Side-chain swaps in a minibinder against a Methylobacterium DUF3455 protein

The target is a DUF3455 domain-containing protein from Methylobacterium.

Target sequence: MRPALIALACCAPAFALAEPAPLAPPAGSVSIASFAARGAQIYTCISGAGGPVWSAAKPDADLVQPDGRVVGRHFEGPTWEIQDGSRVVGSVIDQAPAPQPHAVAWLMLSARAAGSGMLAGTRYVLRSDTDGGEKPAGGCTPGQTVRVPYTATYTFYR

Starting binder, 86 residues: MSNRKFKARLIIEVYMKGVNLPSHTEEIDMEVTDSKMAEQIRKILEKTAEEHPNAEAVQGNLYDLEGKLVAIGVHEGGEVQFTNLQ

Folding the sequences together gives this model.
Amino acid sequence: MRPALIALACCAPAFALAEPAPLAPPAGSVSIASFAARGAQIYTCISGAGGPVWSAAKPDADLVQPDGRVVGRHFEGPTWEIQDGSRVVGSVIDQAPAPQPHAVAWLMLSARAAGSGMLAGTRYVLRSDTDGGEKPAGGCTPGQTVRVPYTATYTFYR
Amino acid sequence: MSNRKFKARLIIEVYMKGVNLPSHTEEIDMEVTDSKMAEQIRKILEKTAEEHPNAEAVQGNLYDLEGKLVAIGVHEGGEVQFTNLQ
Repeated sequence: MRPALIALACCAPAFALAEPAPLAPPAGSVSIASFAARGAQIYTCISGAGGPVWSAAKPDADLVQPDGRVVGRHFEGPTWEIQDGSRVVGSVIDQAPAPQPHAVAWLMLSARAAGSGMLAGTRYVLRSDTDGGEKPAGGCTPGQTVRVPYTATYTFYR
Repeated sequence: MSNRKFKARLIIEVYMKGVNLPSHTEEIDMEVTDSKMAEQIRKILEKTAEEHPNAEAVQGNLYDLEGKLVAIGVHEGGEVQFTNLQ
């Protein structure tokens, strides 16, 4: 029969030529909440092998609903804590470059939730729409602390 | 006061290349001796790095019980750098 074998010889999946996959939670995940974050990435100057360097970032941000109301905090862990008593701690499992220059990456995190409230049952967190927060360039003095402003969107999935 | 002892909490963070949030976080309660603080933290971070061989860095943030950050240790490239913030 026809060159159907030639069409099968083009077994290279069409999607192999696609753009990189968007950063998304596992299939079947359901969005349960989304907040803007407004605050800073905190860096501390520490001793390094080649001289002083900036540490890894520590987040310090308000979690804000679309109407502008602050409903929670984001801090070291990384941890998200809502005024209703729900709490999430994440672990990074994937990343993508931010479209904005000098912005921290977009991240997918696996998550463990504690407490009752709107974040109960969270299994994944997406950091997206990031602006700012990038580690400073150049040298520093050990013990120096800097807060680099950032904003982001955090979406919580069960 | 070089042998002073105090209770502390160490938050341990594991970082993969190019990512500014940890892929793994642990928290341990510990008793710190001022004169041995750097060695105590170094041993913990080295053990964590062995458990996470693909990590670019392992950072320990040491807090006293009042929540004050008193030290930071970083394991990177097979070495631990320590900064006393007291």

All structures and outcomes here are computed predictions, and none has been checked by experiment.

Trial 1 makes two swaps in the starting binder, Q59F and Q81K, and predicted binding is much weaker. Binder Q59, on strand 3, only grazes target S55 and A56, while Q81, on strand 5, lies against target S47, G48 and A49. The variant cannot be placed reliably on the target, and neither swap can be blamed alone. The start remains the parent, meaning the best design so far, on which each trial is built and against which it is judged.

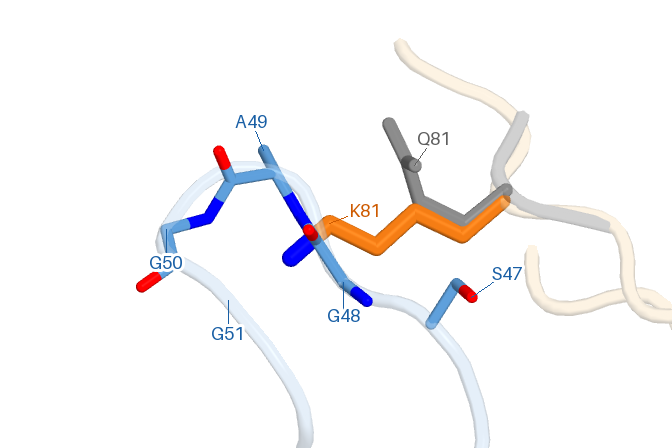
Q81K overlaid on the parent's pose, with the old side chain gray, the new one orange, and target S47, G48, A49, G50 and G51 blue. In every panel, a dashed line is a polar contact in that particular model; only those that persist from model to model count as bonds in the text.

Trial 2, Y63L on strand 3, is predicted to weaken binding greatly. The tyrosine both rests against target E76 and hydrogen-bonds to it. The variant has no dependable pose to inspect, but leucine lacks both the ring and the hydroxyl, so it probably cannot serve that glutamate in the same way.

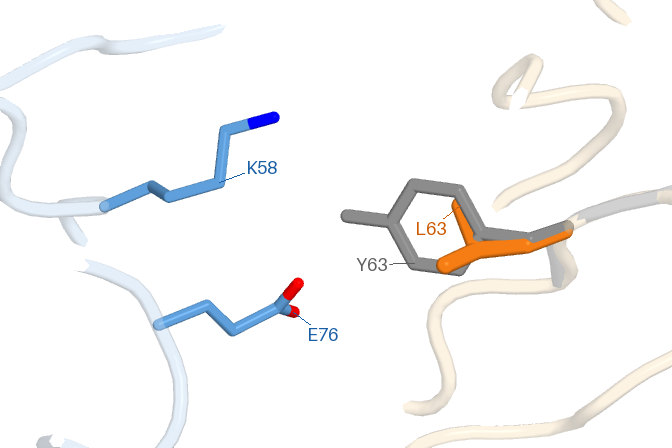
Y63L overlaid on the parent's pose, beside target K58 and E76.

Trial 3 puts P22W in a binder loop and comes out far behind in the prediction. The proline sits against target P78, and its backbone pairs with that of target V92. No clear binding mode emerges with tryptophan, which may be too bulky here or may fail to hold the loop's shape.

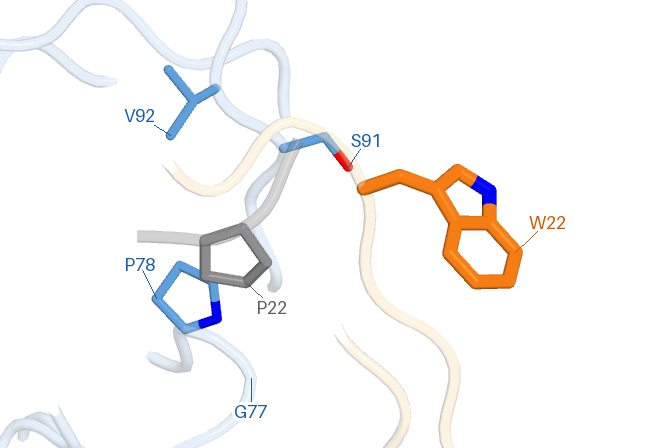
P22W overlaid on the parent's pose, with target G77, P78, S91 and V92.

In trial 4, N20D in the same loop makes predicted binding much stronger. The asparagine's hydrogen bond to target R127 becomes a salt bridge. Aspartate is almost the same shape, so the gain most likely comes from setting a negative charge beside the arginine. D20 is carried forward.

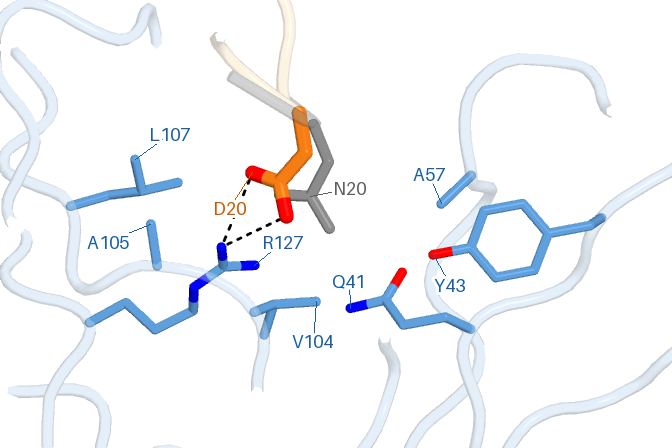
N20D among target residues including Q41, V104, L107 and R127.

Trial 5, E13M on strand 1, is predicted to be helpful. Binder E13 sits close to the like charge of target E76, whereas neutral methionine packs against that residue. Relief of repulsion may be what helps in this parent, although binder S23 loses its hydrogen bond to the backbone of target V92. M13 joins D20 in the new parent.

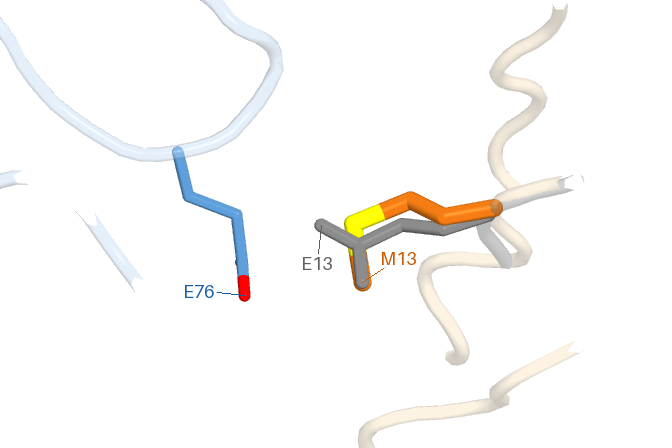
E13M next to target E76.

Trial 6 combines T25R with Q59D, a pair strongly disfavored by the calculation. On strand 2, arginine still touches target G77 but loses the threonine's hydrogen bond to its backbone. Binder Q59, which in this parent hydrogen-bonds to the backbone of target A56, becomes a shorter aspartate that hardly reaches it. Binder S23 regains its bond to target V92, but either loss, or both, could outweigh that.

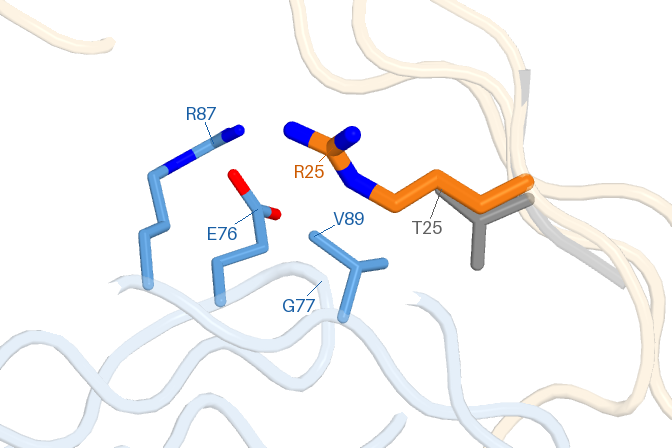
T25R with target E76, G77, R87 and V89.

With D20T in trial 7, predicted binding is far weaker. The aspartate packs against target V104 and forms the salt bridge with R127, while threonine only brushes target Q95 and R127. The binder's S23 bond returns here too, without rescuing the design. As in trial 4, the negative charge appears to be what counts.

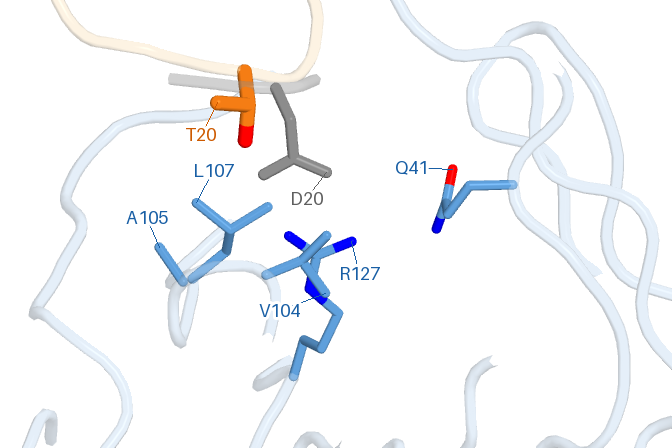
D20T with target Q41, V104, A105, L107 and R127.

Trial 8, L85Q near the binder's C-terminus, is predicted to be harmful, though less severely. Leucine rests on target T44, whereas glutamine only skims target T44, G143 and T145. Binder Q81 also loses touch with target A49, while the S23 bond reappears. A nonpolar side chain seems better suited to covering the threonine.

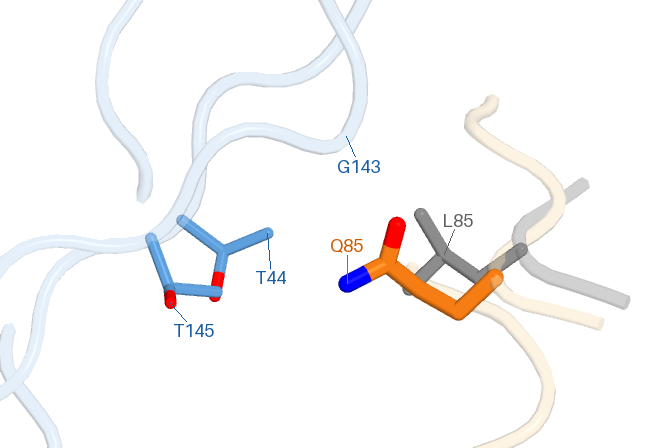
L85Q near target T44, G143 and T145.

Trial 9 introduces I11E on strand 1 and falls far behind in the prediction. An isoleucine that packs against target E76 gives way to a negative charge beside it. Binder T25 also loses both its packing and its hydrogen bond at target G77, which suggests that repulsion disturbs the neighboring strand as well.

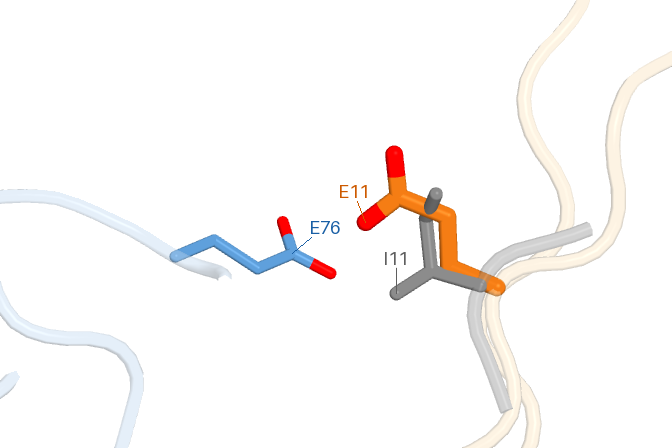
I11E beside target E76.

Trial 10, Q59I, is predicted to weaken binding sharply. Glutamine hydrogen-bonds to the backbone of target A56, which isoleucine scarcely contacts. A long side chain with a polar tip seems to be needed, a reading that also fits the paired swaps to phenylalanine and aspartate.

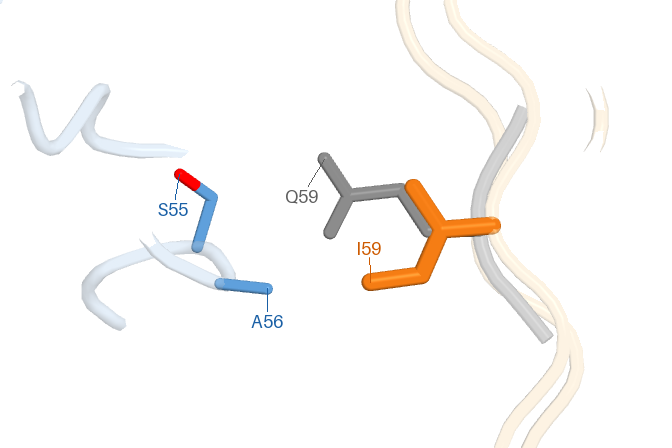
Q59I with target S55 and A56.

In trial 11, I72S on strand 4 is heavily disfavored by the calculation. Isoleucine lies across target T44 and I46, while the small, polar serine keeps no lasting contact. Binder I11, Q59 and Q81 also lose contacts with target E76, A56 and G48, respectively, although binder P22 gains one with target G77. This hydrophobic contact may help seat the whole sheet.

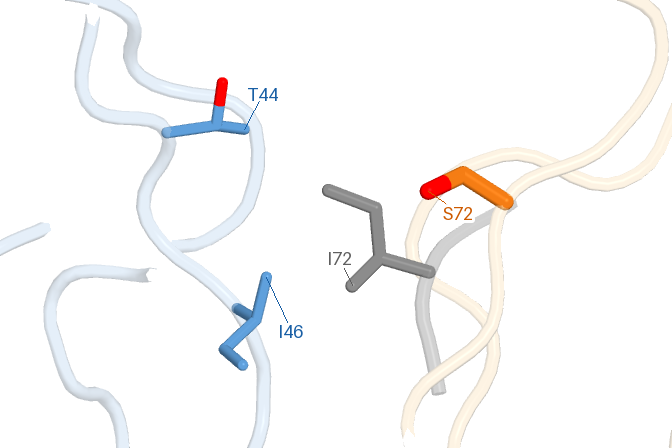
I72S facing target T44 and I46.

Trial 12 pairs V74L with Q81Y and comes out ahead in the prediction. On strand 4, leucine packs against target I46, as valine does. Tyrosine keeps the glutamine's contacts with target S47 and G48, gives up A49, and adds I46 and V53. Elsewhere, the backbone of binder K17 bonds to target Q95, binder S23 recovers its bond to target V92, and binder Q59 settles against target A56. Fuller coverage of the I46 and V53 patch is a plausible cause, but the two swaps cannot be credited separately. Both enter the parent.

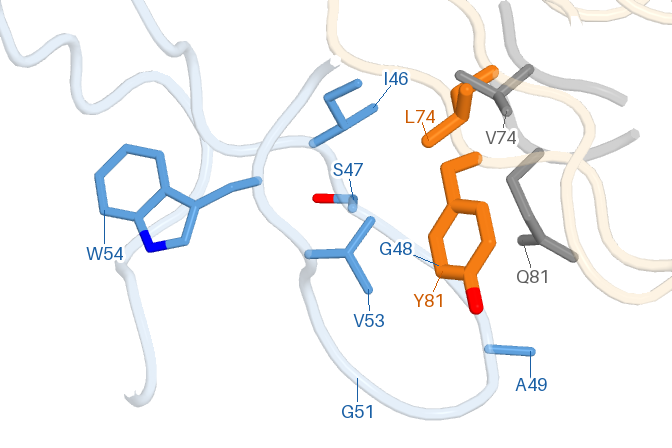
V74L and Q81Y with target residues including I46, S47, G48, A49 and V53.

Trial 13, D20K, leaves predicted binding much weaker. In this parent the aspartate hydrogen-bonds to target Q41 as well as engaging V104 and R127. The lysine variant finds no trustworthy placement, probably because it replaces the salt bridge with two facing positive charges.

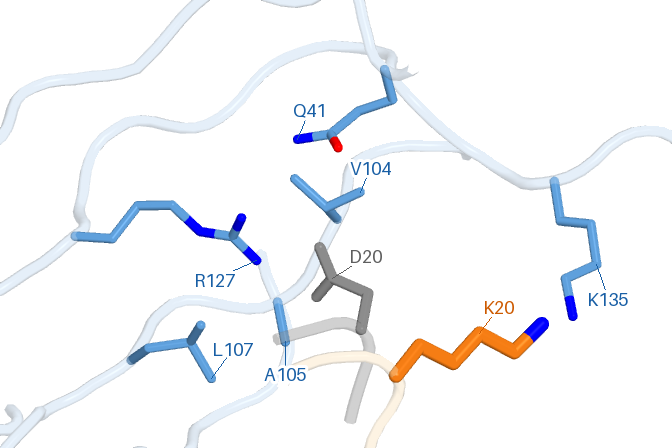
D20K overlaid on the parent's pose, with target residues including Q41, V104, R127 and K135.

Trial 14 tries P22F, which is predicted to be very harmful. The proline's packing on target P78 and its backbone pairing with V92 both disappear, leaving a glancing contact with V92. Binder K17, V19 and D20 lose contacts with target Q95, V92 and Q41, respectively, while binder Q59 gains one with target S55. Together with P22W, this suggests that the loop cannot accommodate a large aromatic in place of its compact, rigid proline.

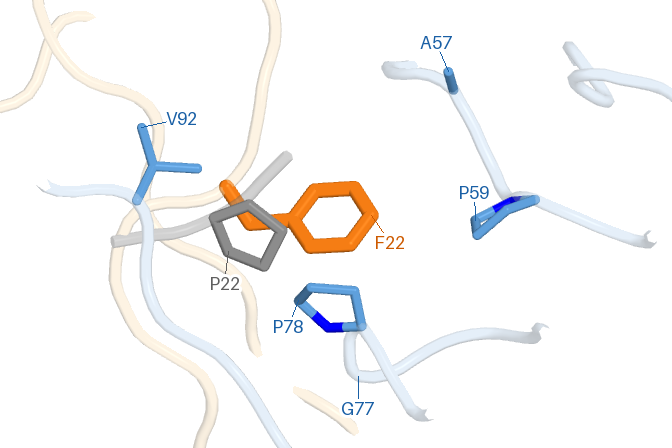
P22F with target A57, P59, G77, P78 and V92.

Trial 15, M13E, restores the starting residue, and predicted binding is essentially unchanged. Packing against target E76 is again replaced by a nearby like charge, so trial 5 would lead one to expect a penalty. The contacts do not explain the difference, and methionine's advantage may depend on the rest of the binder. The parent keeps M13.

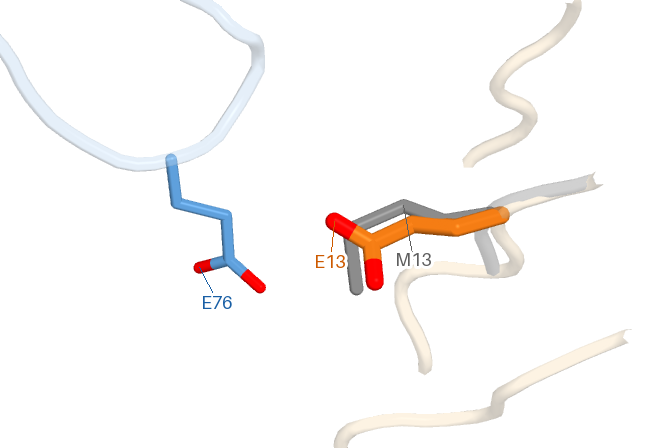
M13E next to target E76.

Trial 16, the loop swap G18T, comes out about level in the prediction. Both residues make only faint contact with target Q95. Binder V19 shifts from target V92 to L107, and binder K17 loses its backbone bond to target Q95, so this end of the loop seems to have some freedom. The swap is not kept.

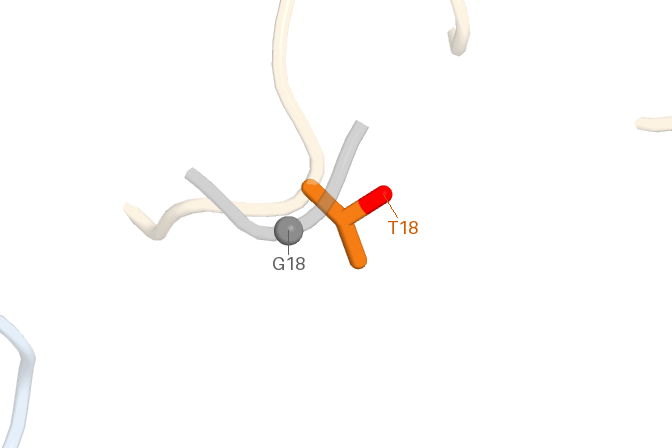
G18T, with no target residue near enough to draw.

In trial 17, Y15L on strand 1 is predicted to be harmless but brings no gain. Leucine takes over the tyrosine's packing on target A56, suggesting that the ring is dispensable. Binder M13 and S23 lose their contacts with target E76 and V92 at no apparent cost. Y15 stays.

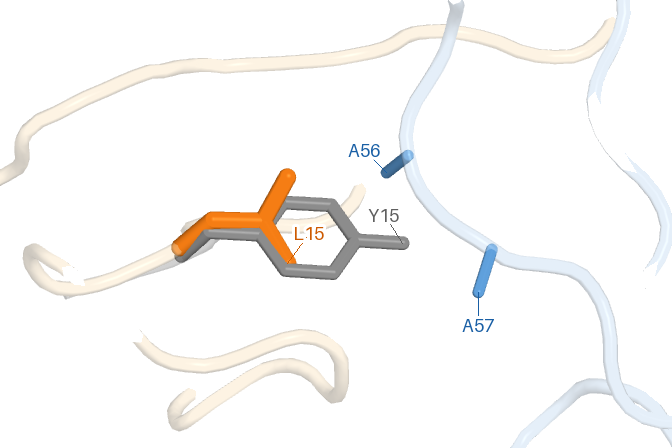
Y15L beside target A56 and A57.

The best design overall is the one from trial 12, carrying E13M, N20D, V74L and Q81Y. Its interface is modelled with confidence, and its predicted binding is much stronger than that of the start.

Final binder: MSNRKFKARLIIMVYMKGVDLPSHTEEIDMEVTDSKMAEQIRKILEKTAEEHPNAEAVQGNLYDLEGKLVAIGLHEGGEVYFTNLQ

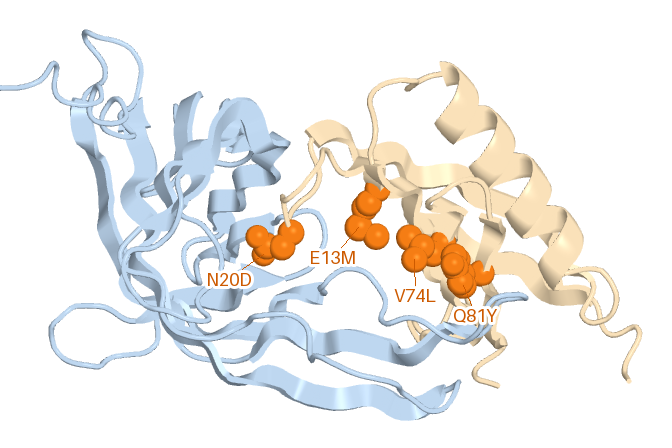
The whole final complex, with the target pale blue, the binder pale orange, and side chains that differ from the start shown as orange spheres.

Against this target, the predictions favor a binder loop with aspartate at 20, facing target R127, and proline at 22, against target P78 and V92. Along the binder's sheet they favor hydrophobic cover for target T44, I46 and V53, supplied by I72, the L74 and Y81 pair, and L85 just beyond the last strand. They also favor side chains that can donate hydrogen bonds: glutamine at 59 for the backbone of target A56, and tyrosine at 63 for target E76, with nonpolar I11 alongside. Binder T25 may matter too, but it is never swapped alone.

The calculations argue against a neutral or positive residue at binder position 20, a large aromatic at 22, an acid at 11, and polar replacements at 72 or 85. Positions 13, 15 and 18 look more forgiving in the final design, at least for the swaps tried.